The starting design is a 94-residue minibinder that sits against SoxY, a thiosulfate oxidation carrier protein from Rhodospirillales. All structures and binding changes here are computed, with none measured in the lab.

Target: MRGPMSTIRRRSVVLGLSAGACALALAPKAACAARAEADELIAKQTGGAKPQVDAKVRIKLPEIAENGNTVPFTVSVDHPMVEGNYVTAIHVVAEGNPSPQVASFHFTPTGKAEVYSRMRLAKTQEVRAIAVLSDGTALEGRKEVKVTVGGCGG

Starting design: QDLPADFPEDGLDLADDGYYANPVWFQLDVMASANELQQEIYDAAMDFLNAYNAAPPSRRRRLRRRFRRRLRRILRRARRRGLPLRVRFRLVRQ

Computed backbone of the complex, before any changes:
């Protein structure tokens, strides 16, 4: 009969490991972890380069997605695709998802710096597209999508 | 710092994870020389995720096997065309 003590210990252990910078476990822990996880992911994706917000990275998303399970998206980067000067990768990140990496697309110079498909979004959030250039610099586009019925939740 | 260099010879790094509680998500990395390959792999991953989350546990192993077969078919076609293609896929629990 260790209900209250066991529950408290379980929560304290989880809070102690991740909640040092976050409020109690109910809501803020998940939000803080998701944002921190997304930022760590992006840092790895860019090799430490800080993405500069730039209009060359264009994200097409609906303003309102009625069904978060299949949200259409297009990411395009206005940049050359030639040997020695090209977009090496486009990383699509949704920090409000349980896994913020939506997908990472890596290119050779023979490709176009464009991806289009559909994604799953858990909730209203900002979608970020990170373009890594062959010179090691990174550019970023951002777009908010309001989600009525979250993916994997309905 | 992007895709690891250590891939299986067929270019498919697919984790053989067990059962996850619903819902699940995925992580996907695609390196492709041609845009249609990028989209084809991503679409296959989305189709699999949707089917996996909608299926009872008894069908999930078959769905995963079908997905692996679909990915390998795409990879073999790319290889025959001399088009580099590497795919890393992981299911992620909530």
């Amino acid at each position: 009969m260790r209900g209250p003590m066991s529950t408290i210990r379980r929560r304290s252990v989880v809070l102690g490991l991740s909640a040092g910078a976050c409020a109690l476990a109910l809501a803020p822990k998940a939000a803080c972890a998701a944002r921190a996880e997304a930022d760590e992911l992006i840092a790895k994706q860019t090799g430490g380069a800080k993405p500069q917000v730039d209009a060359k990275v264009r994200i097409k998303l609906p303003e309102i997605a009625e069904n978060g399970n299949t949200v259409p998206f297009t990411v395009s980067v206005d940049h050359p695709m030639v040997e020695g000067n090209y977009v090496t990768a486009i990383h699509v990140v949704a920090e409000g998802n349980p896994s913020p990496q939506v997908a990472s697309f890596h290119f050779t110079p023979t490709g176009k710096a464009e991806v289009y498909s559909r994604m799953r979004l858990a909730k209203t959030q900002e979608v970020r597209a990170i373009a890594v250039l062959s010179d090691g610099t990174a550019l970023e586009g951002r777009k908010e999508v309001k989600v009525t019925v979250g993916g994997c939740g309905g | 710092q992007d895709l690891p260099a250590d891939f299986p010879e067929d270019g498919l790094d697919l984790a053989d994870d067990g059962y996850y509680a619903n819902p699940v998500w995925f992580q996907l990395d695609v390196m492709a020389s041609a845009n249609e390959l990028q989209q084809e792999i991503y679409d296959a991953a989305m189709d699999f995720l949707n089917a996996y989350n909608a299926a009872p546990p008894s069908r999930r192993r078959r769905l995963r096997r079908r997905f692996r077969r679909r990915l390998r078919r795409i990879l073999r076609r790319a290889r025959r065309r001399g088009l580099p293609l590497r795919v890393r896929f992981r299911l992620v629990r909530q």

The binder's second strand pairs backbone to backbone with the target's Ser104 and His106. Its first helix lies alongside, covering the target's Phe105, Phe107 and the stretch from Lys112 to Met119.

## Position 83

Q: Is SoxY predicted to be bound less tightly after p.Leu83Phe?

A: Yes, less tightly. Neither side chain makes steady target contact from this binder loop, so the contacts don't explain the decline. Leu83 stays.

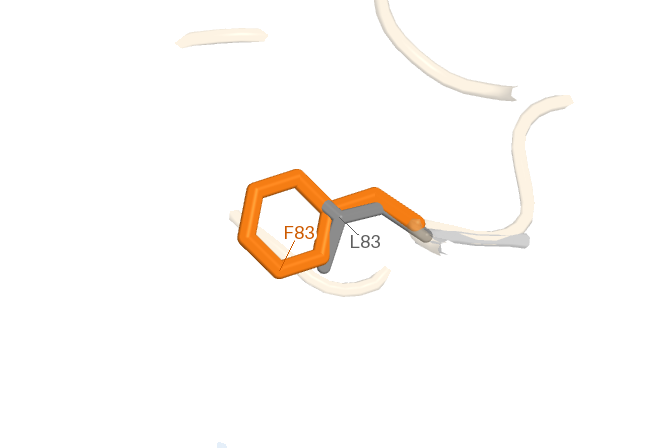
p.Leu83Phe has no target residue close enough to draw; close-ups show old side chains in gray, new ones in orange and target residues in blue. Only one of the repeated predictions is pictured each time, with dashes for its possible hydrogen bonds; the text counts only contacts that most of the models share.

## Position 31

Q: Is the p.Met31Phe variant predicted to bind worse than the running best?

A: No, better. Both side chains rest against the target's His106 from the binder's pairing strand, but a flat aromatic ring may fit the histidine better than flexible methionine does. Phe31 is carried forward.

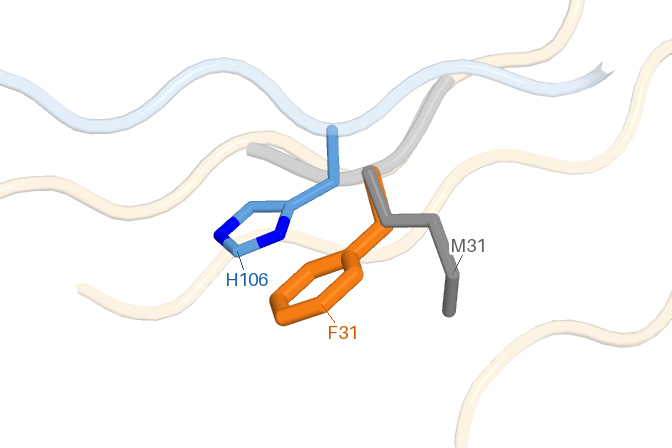
p.Met31Phe beside the target's His106.

## Position 32

Q: Is p.Ala32Ser a help, a hindrance or neither for predicted binding?

A: A hindrance. This strand residue keeps its backbone pairing with the target's His106. Nearby, though, binder Ser33 loses a hydrogen bond to target Thr110, and binder Gln38 leaves target Phe107. The added hydroxyl may unsettle this corner, and Ala32 stays.

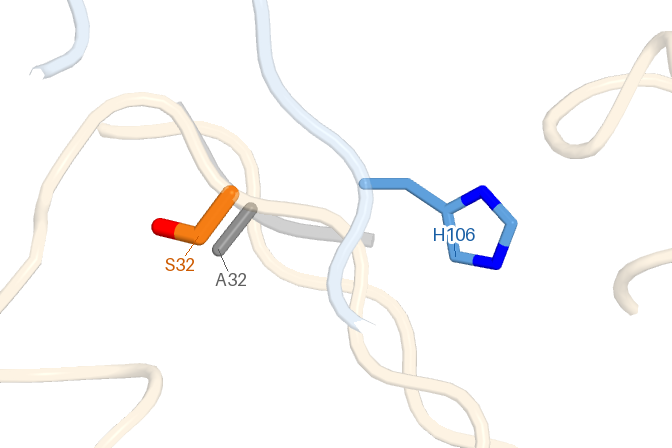
p.Ala32Ser beside the target's His106.

## Position 35

Q: Is SoxY expected to be bound less tightly after p.Asn35Ser?

A: Yes, much less tightly. From the binder's helix, Asn35 hydrogen-bonds to the target backbone at Lys112 and Glu114. Serine, apparently too short to do the same, only grazes Lys112. In this setting the loss seems costly, and Asn35 stays.

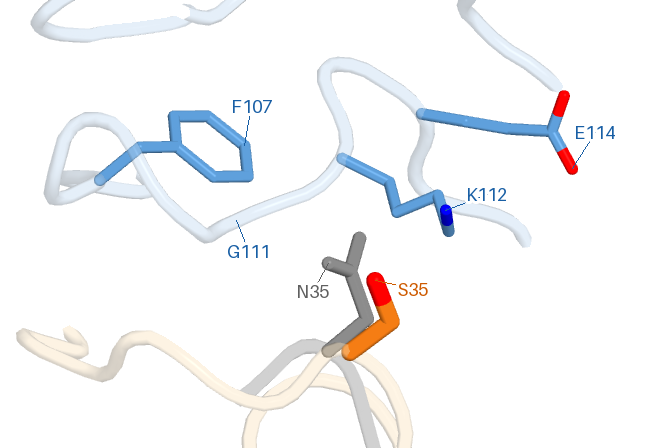
p.Asn35Ser with the target's Phe107, Gly111, Lys112 and Glu114.

## Position 27

Q: Is the p.Gln27Glu variant modelled as a worse binder than the running best?

A: No, it is about equivalent. Gln27, on the binder's strand, lies against the target's Gln101, while glutamate only brushes Gln101 and Ser99. That contact may matter little. Gln27 is retained.

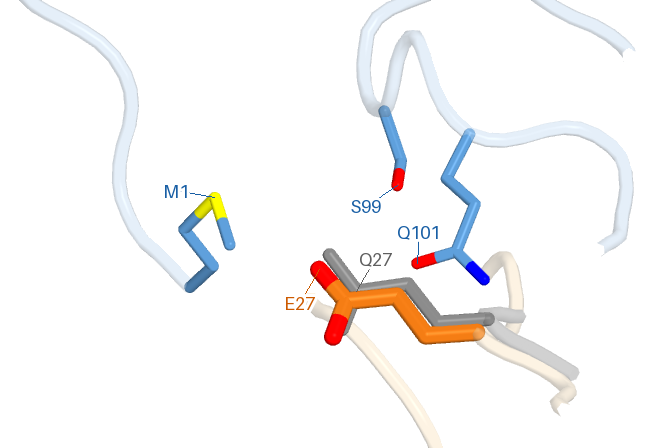
p.Gln27Glu with the target's Met1, Ser99 and Gln101.

## Positions 28, 35 and 46

Q: Does p.Leu28Gly/p.Asn35Ser/p.Met46Asn help or hinder predicted binding?

A: It hinders greatly, and the binder can no longer be placed reliably. The replacements remove strand residue Leu28's side chain from target Ala103, shorten Asn35 and put a polar group where helix residue Met46 meets target Met119. Their individual costs cannot be separated, and none is kept.

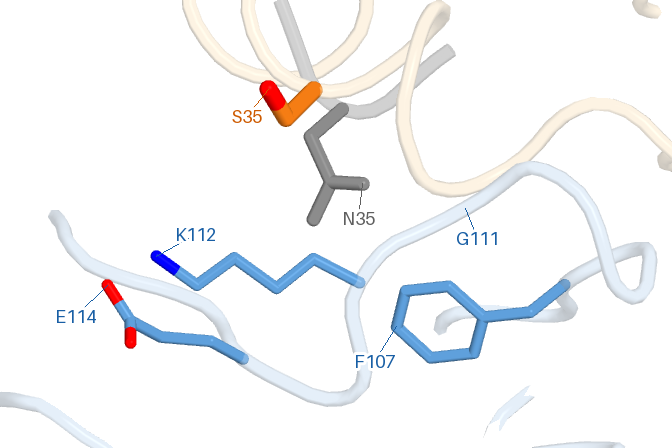
p.Asn35Ser near the target's Lys112 and Glu114, with the variant laid onto the earlier pose.

## Position 31

Q: Is SoxY predicted to be bound less tightly after p.Phe31Tyr?

A: No, about equally tightly. Tyrosine keeps a ring against the target's His106, and its hydroxyl brings no evident advantage. Phe31 stays.

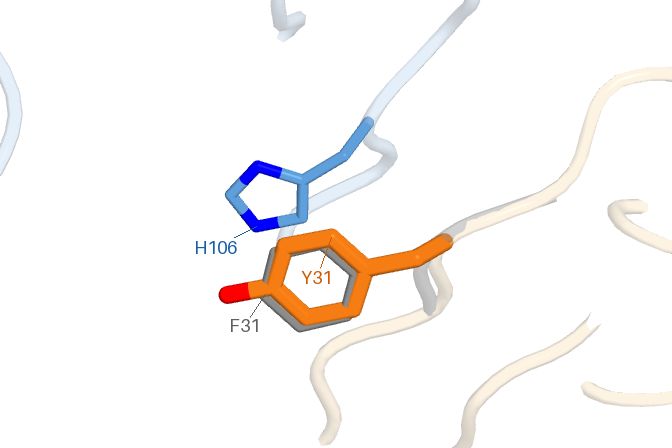
p.Phe31Tyr beside the target's His106.

## Position 31

Q: Is the p.Phe31Ile variant expected to bind worse than the running best?

A: Yes, far worse. Isoleucine still touches the target's His106, but binder Leu28 loses its hydrogen bond to target Gln101, and binder Asp47 its salt bridge to target Arg118. Shape seems to matter here beyond hydrophobicity, so a branched chain is a poor substitute for the ring. Phe31 remains.

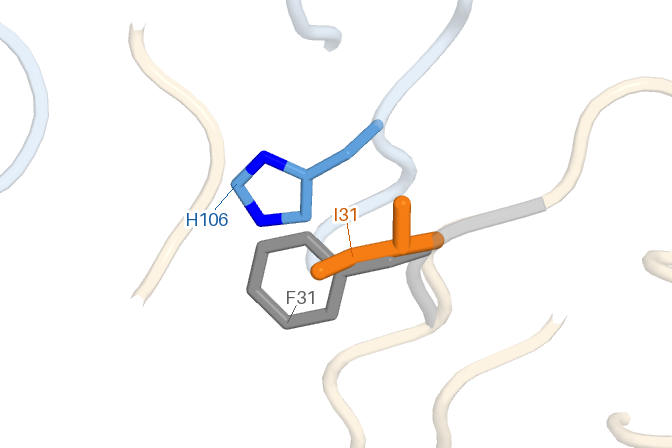
p.Phe31Ile beside the target's His106.

## Position 35

Q: What is the computed verdict on p.Asn35Trp for binding?

A: A large hindrance. Tryptophan leans on the target's Lys112 but makes neither of asparagine's hydrogen bonds to the target backbone. Bulk seems a poor exchange for a small amide here, and Asn35 stays.

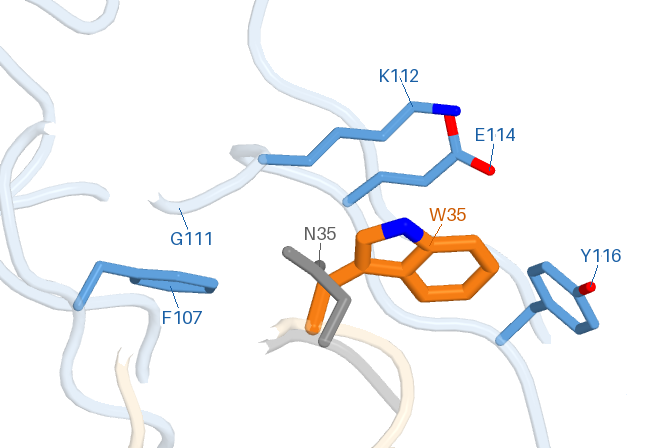
p.Asn35Trp with the target's Phe107, Lys112, Glu114 and Tyr116.

## Position 38

Q: Is SoxY modelled as less tightly bound after p.Gln38Asn?

A: Yes, far less tightly. Gln38 reaches from the binder's helix to the target's Phe105 and Phe107 and hydrogen-bonds to the His106 backbone. Asparagine, one carbon shorter, keeps only Phe105. A short polar group probably covers this aromatic patch poorly. The variant is dropped.

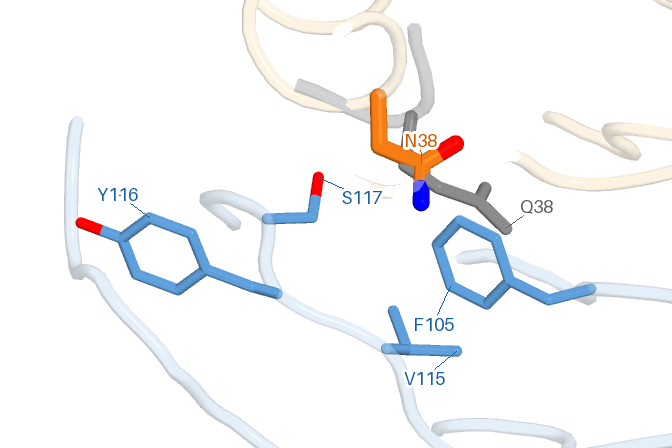
p.Gln38Asn near the target's Phe105, Val115, Tyr116 and Ser117, with the old binder laid onto the new pose.

## Position 30

Q: Is the p.Val30Ser variant predicted to bind worse than the running best?

A: Yes, far worse, with no dependable placement on the target. The binder's Val30 pairs with the target's Ser104 and His106 through its backbone. Serine could make the same bonds, but it is polar and less inclined to form strands, which may undermine the pairing. Val30 stays.

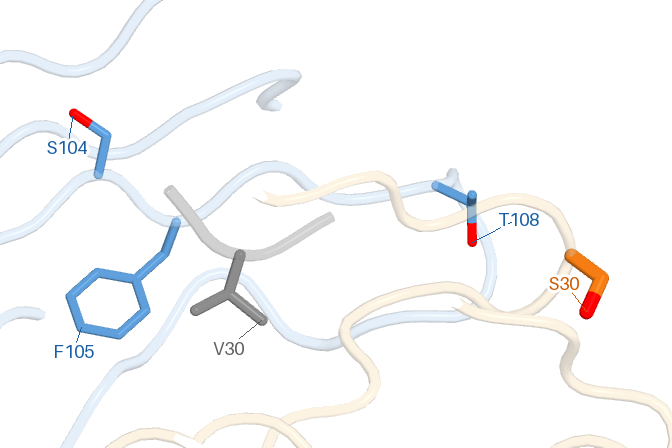
p.Val30Ser near the target's Ser104, Phe105 and Thr108, with the variant laid onto the earlier pose.

## Positions 28, 31 and 53

Q: Is p.Leu28Met/p.Phe31Asn/p.Asn53Asp a help, a hindrance or neither for predicted binding?

A: A large hindrance, and the binder shifts. Its Met28 still pairs with target Ser104 but loses Gln101 and Ala103, while its Asn31 hardly reaches target His106. On the helix, Asp53 gains a salt bridge to target Arg120, apparently too little to compensate. No single replacement can be blamed, and all are dropped.

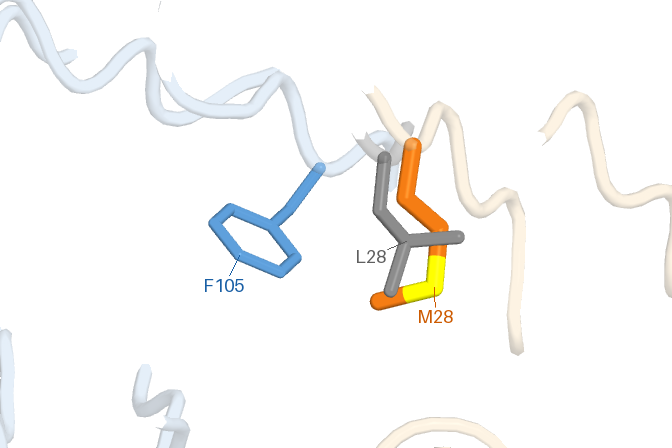
p.Leu28Met near the target's Phe105, with the old binder laid onto the new pose.

## Positions 38, 42 and 46

Q: Is SoxY expected to be bound less tightly after p.Gln38Leu/p.Tyr42Met/p.Met46Leu?

A: No, more tightly. All three lie along the binder's helix. Leu38 gives up glutamine's hydrogen bond but still covers the target's Phe105 and Phe107. Met42 loses tyrosine's contacts with target Phe73 and Arg118, keeps Ala103, Phe105 and Ser117, and adds Met119. Leu46 touches target Thr70, Arg118, Met119 and Arg120, where methionine meets only Met119.

A nonpolar helix face plausibly suits this largely hydrophobic surface, though the credit belongs to the set. All three are carried forward.

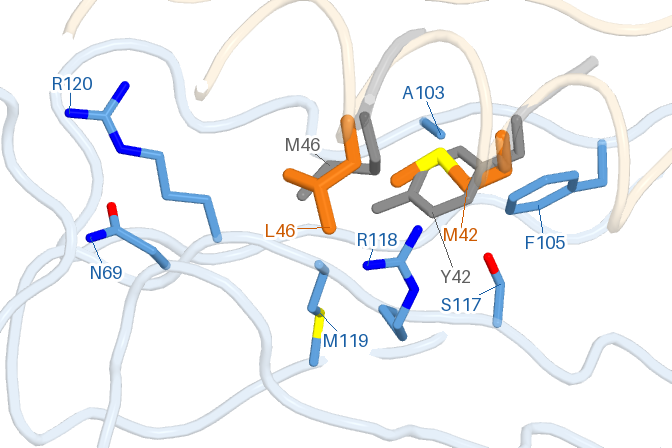
p.Tyr42Met and p.Met46Leu with the target's Ala103, Phe105, Arg118, Met119 and Arg120.

## Position 43

Q: Is the p.Asp43Phe variant modelled as a worse binder than the running best?

A: Yes, far worse. Asp43, on the binder's helix, hydrogen-bonds to the target's Ser117 and Arg118 and forms a salt bridge with the arginine. Phenylalanine merely rests against both. This polar spot appears to need a complementary charge, and Asp43 stays.

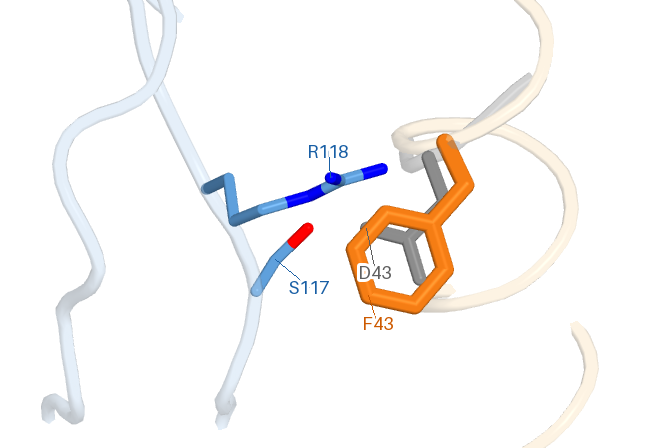
p.Asp43Phe with the target's Ser117 and Arg118.

## Positions 30, 35 and 42

Q: Does p.Val30Ile/p.Asn35Ser/p.Met42Ala help or hinder predicted binding?

A: Neither, really. Binder Ile30 preserves valine's strand pairing and its contact with target Phe105. Ala42 keeps only Phe105 of methionine's partners, and Ser35 loses both hydrogen bonds to the target backbone. The contacts don't explain why serine, so costly earlier, is tolerated here; its effect seems to depend on the surrounding residues. The running best is unchanged.

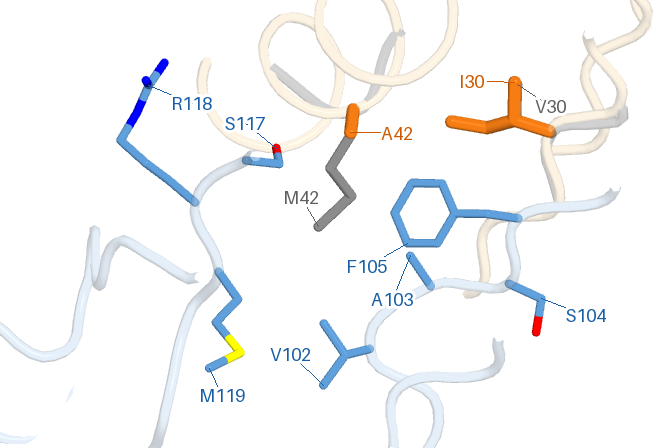
p.Val30Ile and p.Met42Ala with the target's Ala103, Ser104, Phe105, Ser117 and Met119.

## Position 27

Q: Is SoxY predicted to be bound less tightly after p.Gln27Asn?

A: Yes, less tightly. The binder's asparagine still touches target Gln101 and even adds a hydrogen bond to target Ser99, so the contacts offer no clear reason. Gln27 stays.

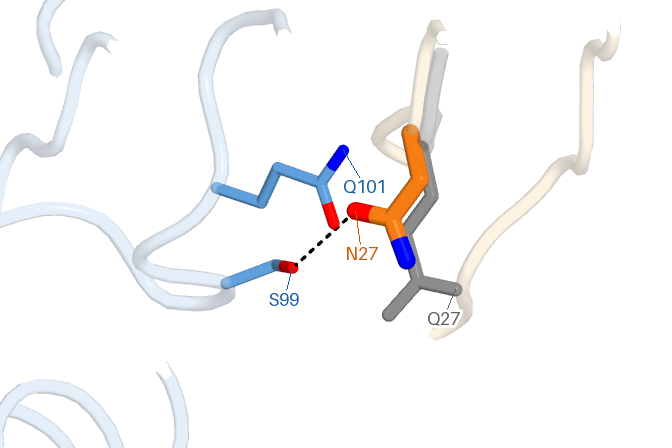
p.Gln27Asn with the target's Ser99 and Gln101.

## Positions 30, 32 and 42

Q: Is the p.Val30Ile/p.Ala32Ser/p.Met42Ala variant expected to bind worse than the running best?

A: No, it is about equivalent. Binder Ile30 and Ser32 maintain the strand pairing, and Ala42 touches only target Phe105. Binder Ser33 again loses its bond to target Thr110, so that loss alone cannot explain the earlier result for Ser32. Nothing is carried forward.

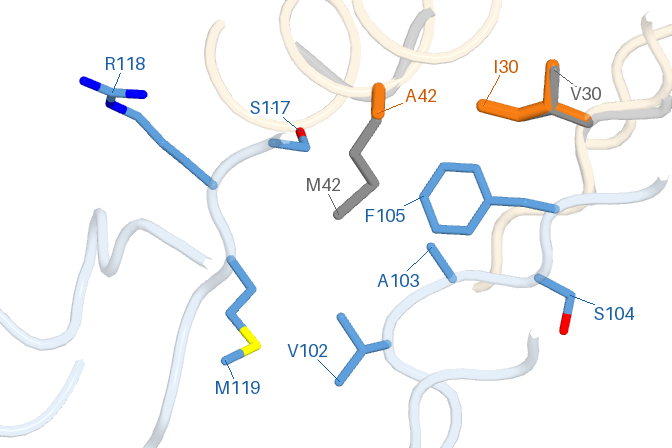
p.Val30Ile and p.Met42Ala with the target's Ala103, Ser104, Phe105, Ser117 and Met119.

## Positions 27, 30 and 42

Q: What is the computed verdict on p.Gln27Glu/p.Val30Ile/p.Met42Ala for binding?

A: Neither help nor hindrance. Binder Glu27 lies against target Gln101, Ile30 holds the pairing, and Ala42 just skims target Phe105 and Ser117. Isoleucine's extra bulk may offset the smaller alanine near Phe105, but neither is tried alone. The running best stands.

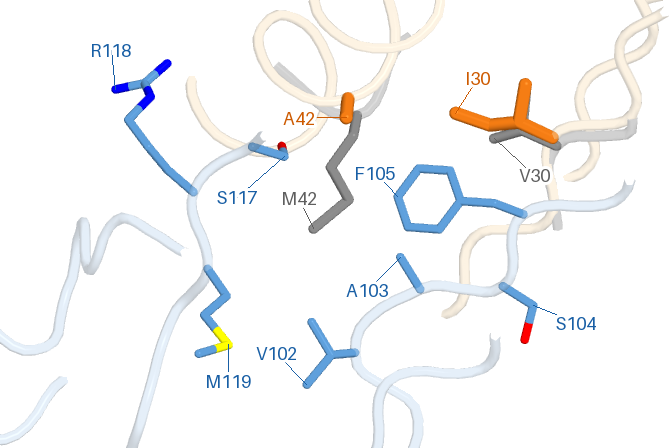
p.Val30Ile and p.Met42Ala with the target's Ala103, Ser104, Phe105, Ser117 and Met119.

## What SoxY wants from a binder

The best design overall carries p.Met31Phe/p.Gln38Leu/p.Tyr42Met/p.Met46Leu. It is predicted to bind far better than the start, with a confidently modelled interface.

Final design: QDLPADFPEDGLDLADDGYYANPVWFQLDVFASANELLQEIMDAALDFLNAYNAAPPSRRRRLRRRFRRRLRRILRRARRRGLPLRVRFRLVRQ

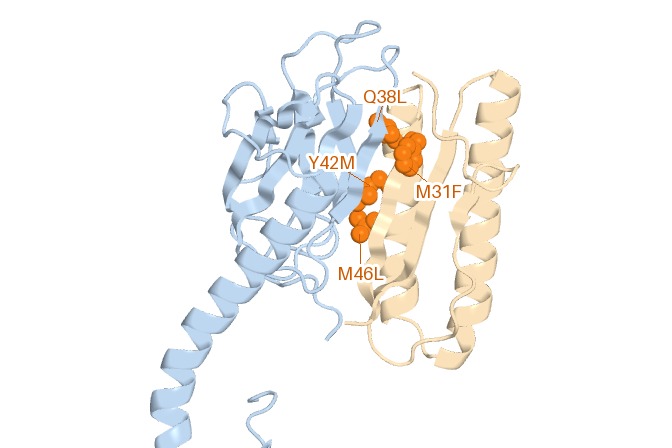
The whole final complex, with the target in pale blue, the binder in pale orange and side chains that differ from the start as orange spheres.

The predictions favor a binder strand that pairs with the target's Ser104 and His106 through positions 28, 30 and 32. They prefer a branched hydrophobic residue at binder position 30, beside target Phe105, and phenylalanine or tyrosine at 31, against target His106.

On the binder's helix, they favor nonpolar side chains at 38, 42 and 46, covering the target's Phe105, Phe107 and Met119. Alanine is tolerated at 42 in the company of Ile30. Around that patch, they favor the binder's Asp43 facing target Ser117 and Arg118, and its Asn35 bonding to the target backbone at Lys112 and Glu114.

In the binder, the predictions argue against serine at 30, isoleucine at 31, tryptophan at 35, asparagine at 27 or 38, and phenylalanine at 43 or 83. Serine at 32 or 35 is a risk, harmful alone and tolerated only in certain combinations.